User: Which surface of the target does this nanobody cover? The target is an archaeal DUF3368 domain-containing protein, or possibly one domain of it.

Target: MKKYLAVSNAGPLIHLSKVSLLFLLRKLYGKVAVPLEVKVEVVDKGKEKGFLDAYIVEEAIGNWIEIVRVEIPSRLAEISEGIGLKKAEAKVIYFAFKNNITALLDDLPARDLARRLGVKVRGSLGVIVESLKNGFISKKEALKAVDDLSDIMYLSVDVYRLVKREIENFRF

Starting nanobody: QVQLQESGGGLVQAGGSLRLSCAASGNTLGVRPKGWYRQAPGKEREFVAGISWHGAYYADSVKGRFTISRDNAKNTVYLQMNSLKPEDTAVYYCAAGRGKGGDNYWGQGTQVTVSS

Advisor: It covers a mostly helical surface, including the target's Lys18, Ser20 and Phe23, the stretch from Gly50 to Glu59, and a patch around Asp151. All three CDR loops take part, as do framework residues Tyr37 and Phe47. Numbering runs sequentially along each chain, without an antibody scheme. The structures and binding effects are model predictions, so experiments might show something different.

User: CDR1's Gly35 only grazes the target's Leu52. What does G35D do?

Advisor: It is predicted to diminish binding sharply. The mutant has no reliable placement on the target, perhaps because a charged side chain fits poorly beside a hydrophobic leucine, where glycine takes almost no room.

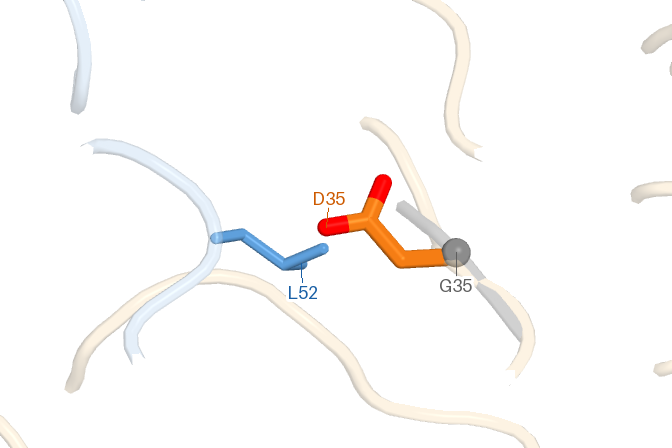
G35D laid onto the earlier pose near Leu52, with the old residue gray, the new one orange and the target blue. Here and below, any dashes link polar atoms that lie close in one sampled model; the text goes by what most predictions agree on, which may be fewer bonds.

User: What about V31N? Val31, also in CDR1, hydrogen-bonds through its backbone to the target's Ser20.

Advisor: The substitution is predicted to be neutral. Asn31 keeps that bond, which plausibly depends little on the side chain. The starting design remains the running best.

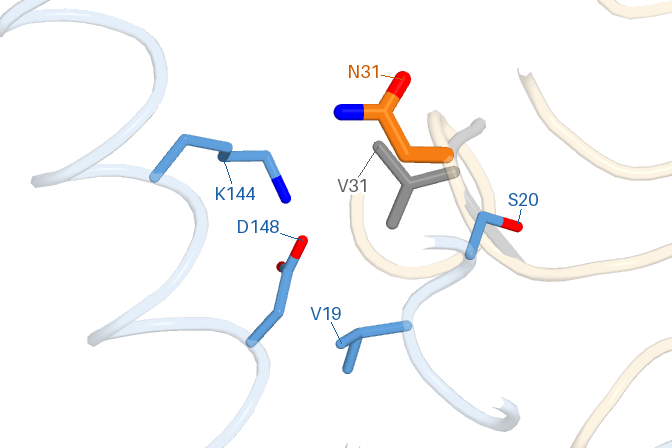
V31N with the target's Val19, Ser20, Lys144 and Asp148.

User: CDR2's His54 rests against the target's Phe23, while CDR3's Gly99 brushes its Lys18, Asp151 and Ile152. How does H54L/G99E fare?

Advisor: It ranks far worse, and its position on the target is uncertain. Glutamate could be repelled by Asp151, or leucine could be a poor replacement for the histidine ring, but the pair cannot be separated.

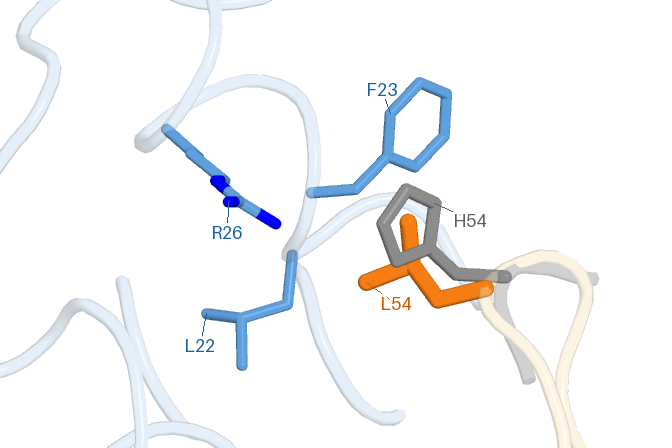
H54L laid onto the earlier pose, beside the target's Leu22, Phe23 and Arg26.

User: Gly97 in CDR3 makes only faint contact with the target's Leu52. What happens with G97Q?

Advisor: Predicted affinity rises, making this mutant the running best. Gln97 lies against the target's Lys18 and Leu52, and hydrogen-bonds to the backbone of Leu52 and Asp53 and to the Asp53 side chain. The binder's Gly99 also gains a backbone hydrogen bond to Lys18. Glutamine probably fills unused space while its amide finds polar partners.

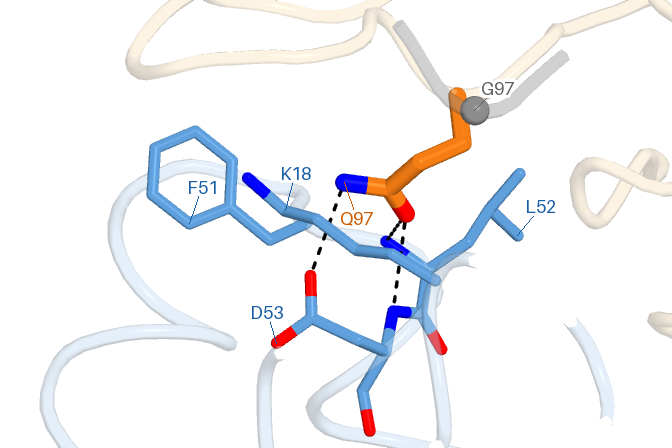
G97Q with the target's Lys18, Phe51, Leu52 and Asp53.

User: With Gly99 now bonded to the target's Lys18, what does G99L do?

Advisor: It is predicted to boost binding greatly and joins the running best. Leu99 keeps the backbone bond and adds contact with the target's Asp148. Leucine may help by covering more surface and restricting a flexible loop. That apparently outweighs some costs: the binder's Pro33 and Tyr37 lose contact with Leu52 and Tyr55, respectively, and its Arg32 nears the target's like-charged Lys144.

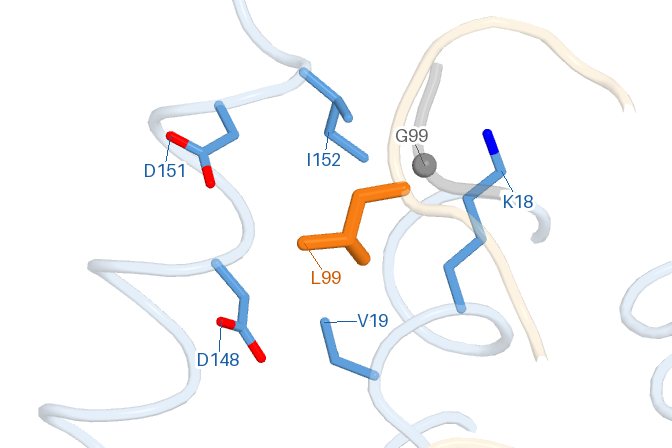
G99L with the target's Lys18, Val19, Asp148, Asp151 and Ile152.

User: CDR1's Pro33 sits against the target's Lys18 and Ile56, and CDR3's Lys100 against its Ile152. How does P33A/K100R compare?

Advisor: Predicted affinity falls steeply, and no dependable binding arrangement emerges. Alanine lacks proline's rigidity and some of its nonpolar surface, while arginine has a bulkier tip than lysine. Either or both could be responsible.

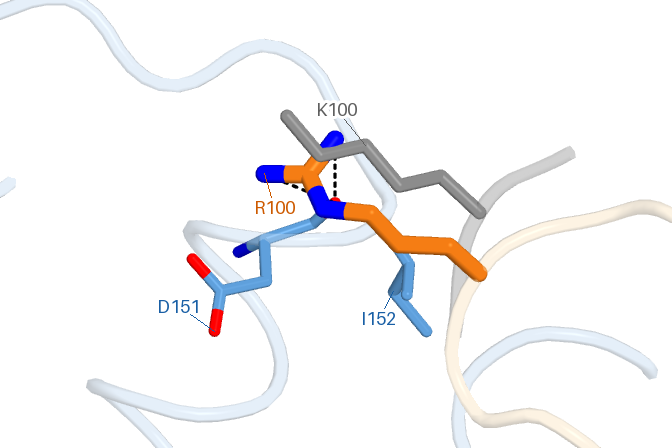
K100R with the target's Asp151 and Ile152.

User: In CDR3, Gly101 has no stable target contact and Gly102 just skims the target's Phe51. What about G101T/G102R?

Advisor: The pair is expected to help, and both enter the running best. Thr101 forms a backbone hydrogen bond to the target's Lys18. Arg102 lies along Ile14 and Phe51, hydrogen-bonds to the Val42 backbone and forms a salt bridge with Asp53. Arginine seems suited here because its long stem can meet hydrophobic residues while its tip reaches an acid, though neither substitution is tested alone.

Elsewhere, the binder's Pro33 and Tyr37 recover their lost contacts, Val31 meets the target's Val19, and Arg32 leaves Lys144. Leu99 loses touch with Asp148, and Gln97 loses its bond to the Asp53 backbone.

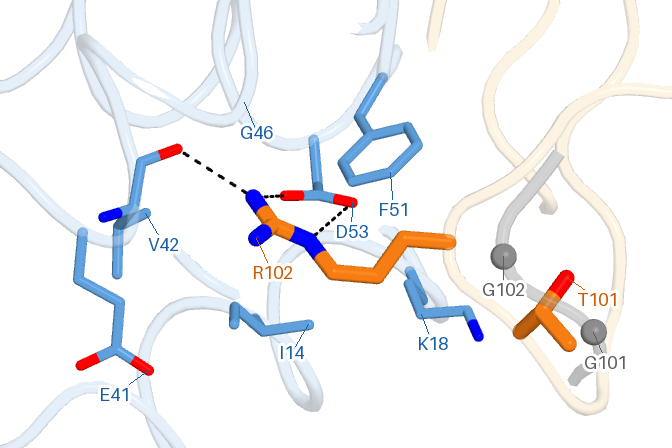
G101T/G102R with the target's Ile14, Lys18, Val42, Phe51 and Asp53.

User: CDR2's Tyr57 leans on the target's Ile56 and Glu59. Does Y57F change anything?

Advisor: Predicted affinity stays about level. Phe57 keeps those contacts and adds the target's Tyr55, while small gains and losses occur elsewhere. The hydroxyl appears dispensable, but the running best keeps tyrosine.

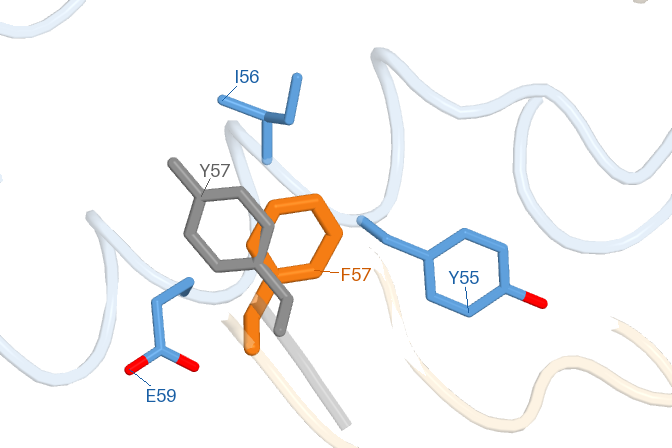
Y57F with the target's Tyr55, Ile56 and Glu59.

User: And T28I/Y57F? Thr28 in CDR1 has no lasting contact with the target.

Advisor: This mutant also ranks about the same and is not carried forward. Ile28 finds no steady partner, and Phe57 sits as it does alone. The binder's Arg32 gains a salt bridge to the target's Asp148 but approaches Lys144, while Val31 loses its contacts with Val19 and Ser20. These shifts may offset one another.

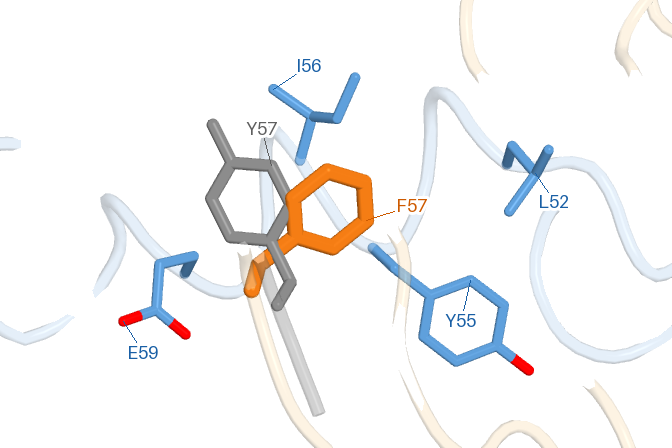
Y57F with the target's Leu52, Tyr55, Ile56 and Glu59.

User: The binder's Ser52, in CDR2, lightly touches the target's Ser20 and Ile56. What does S52D do?

Advisor: It is expected to make little difference, so serine stays. Asp52 sits more closely against both residues but forms no salt bridge or hydrogen bond with them. The cost of partly covering a charge may cancel the added contact.

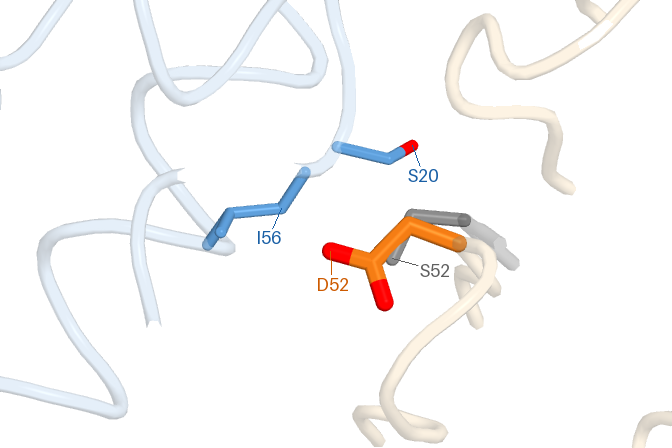
S52D with the target's Ser20 and Ile56.

User: Gly35 still grazes the target's Leu52, and Lys100 now only brushes its Lys18 and Asp151. How does G35R/K100G fare?

Advisor: It is predicted to be strongly deleterious, with no trustworthy model of the complex. Since aspartate alone is also unfavorable at binder position 35, crowding there is a reasonable guess. Losing Lys100 may contribute as well.

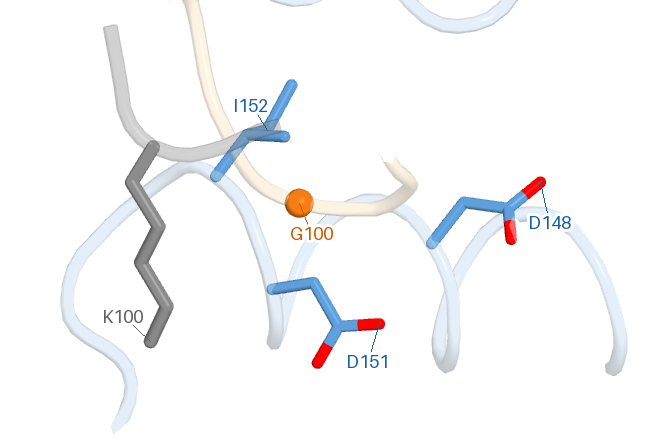
K100G laid onto the earlier pose, near the target's Asp148, Asp151 and Ile152.

User: What if Y57M replaces the ring that meets the target's Ile56 and Glu59?

Advisor: The predicted effect is neutral, leaving the running best unchanged. Met57 contacts the target's Tyr55, Ile56 and Glu59, as phenylalanine does, although the binder's Arg98 loses a backbone bond to Lys18. A long nonpolar side chain seems sufficient here, even without a ring.

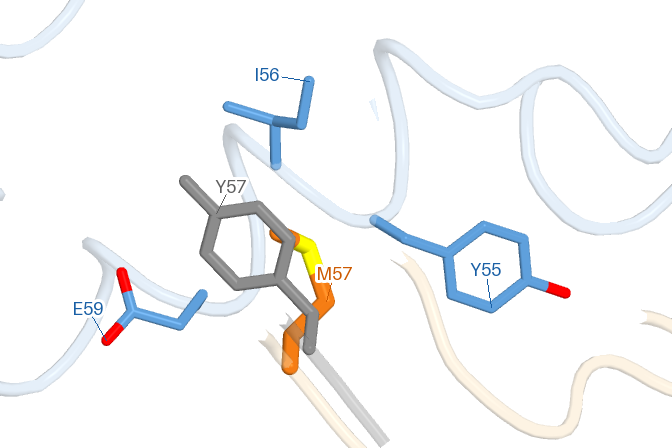
Y57M with the target's Tyr55, Ile56 and Glu59.

User: CDR3's Asp103 is in marginal contact with the target's Phe51. What about D103L?

Advisor: It ranks level with the running best, which keeps aspartate. Leu103 engages Phe51 just as faintly, so its hydrophobic surface probably goes unused.

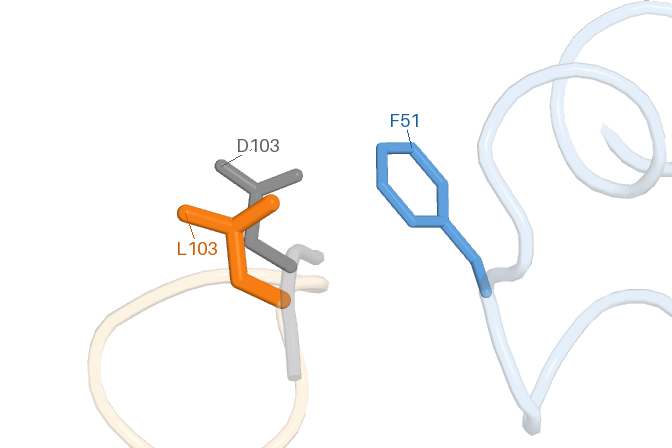
D103L beside the target's Phe51.

User: Arg32 in CDR1 now only skims the target's Lys18. What does R32K do?

Advisor: It is expected to hurt considerably. Lys32 keeps both the positive charge and the faint contact, so the contacts do not explain the drop.

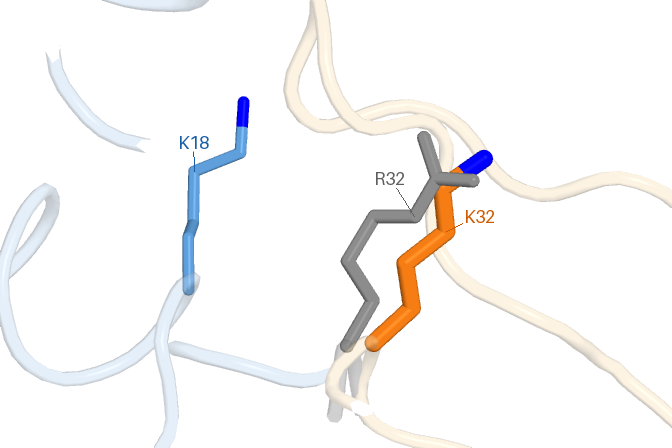
R32K beside the target's Lys18.

User: Tyr57 rests on the target's Ile56 and Glu59, and CDR3's Ala95 grazes its Leu52. How does Y57L/A95G compare?

Advisor: The mutant ranks worse. Leu57 touches the target's Tyr55 and Glu59 but loses Ile56, which tyrosine, phenylalanine and methionine all reach. Gly95 still grazes Leu52 and may loosen the base of CDR3. Either substitution could account for the decline.

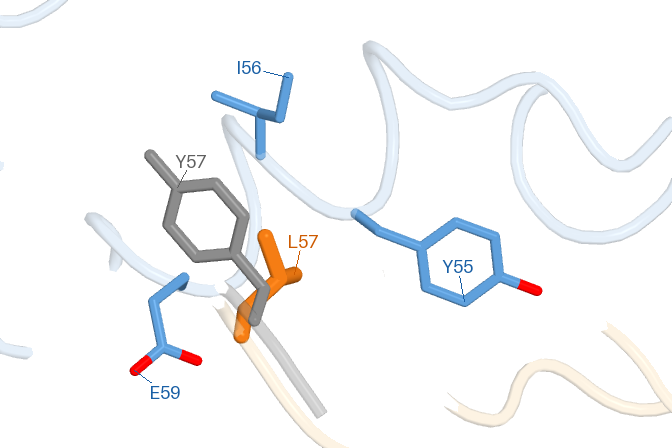
Y57L with the target's Tyr55, Ile56 and Glu59.

User: Which design is best overall?

Advisor: It is G97Q/G99L/G101T/G102R, which replaces four CDR3 glycines. It ranks far better than the start, and its interface is predicted with confidence.

Final nanobody: QVQLQESGGGLVQAGGSLRLSCAASGNTLGVRPKGWYRQAPGKEREFVAGISWHGAYYADSVKGRFTISRDNAKNTVYLQMNSLKPEDTAVYYCAAQRLKTRDNYWGQGTQVTVSS

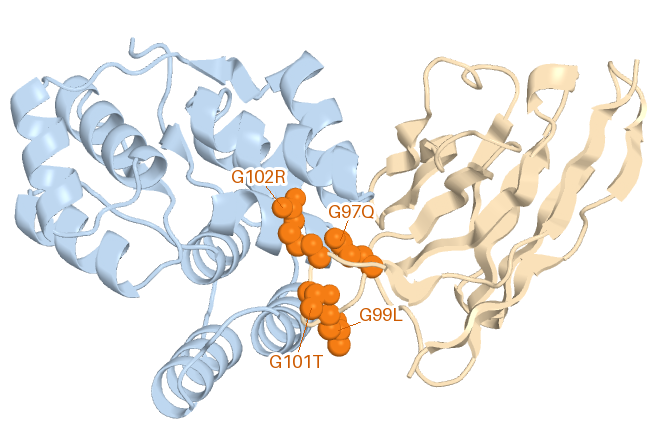
The final complex, with the target pale blue, the binder pale orange and the substituted side chains as orange spheres.

User: What does this target want from a binder?

Advisor: The predictions favor a CDR3 that engages the target's Lys18 and the region from Phe51 to Asp53. That means glutamine at binder position 97 for hydrogen bonding to Asp53, hydrophobic leucine at 99, which ends up against Ile152, and the Thr101/Arg102 pair, with arginine supplying a long stem and a positive tip. The backbones of positions 98, 99 and 101 hold Lys18.

Around this loop, the binder's Pro33 and aromatic Tyr37 and Phe47 cover the target's Leu52, Tyr55 and Ile56. Binder residues Val31 and Trp53 bond to Ser20 through their backbones, His54 meets Phe23, and Tyr37 and Asn104 bond to the Gly50 backbone. Position 57 accepts an aromatic ring or methionine, while 28, 31, 52 and 103 tolerate the substitutions tried.

The predictions argue against a charged side chain at binder position 35 and against lysine in place of Arg32. They also favor leaving Pro33, His54, Ala95 and Lys100 alone and avoiding Leu57 and Glu99, though that evidence comes only from paired substitutions.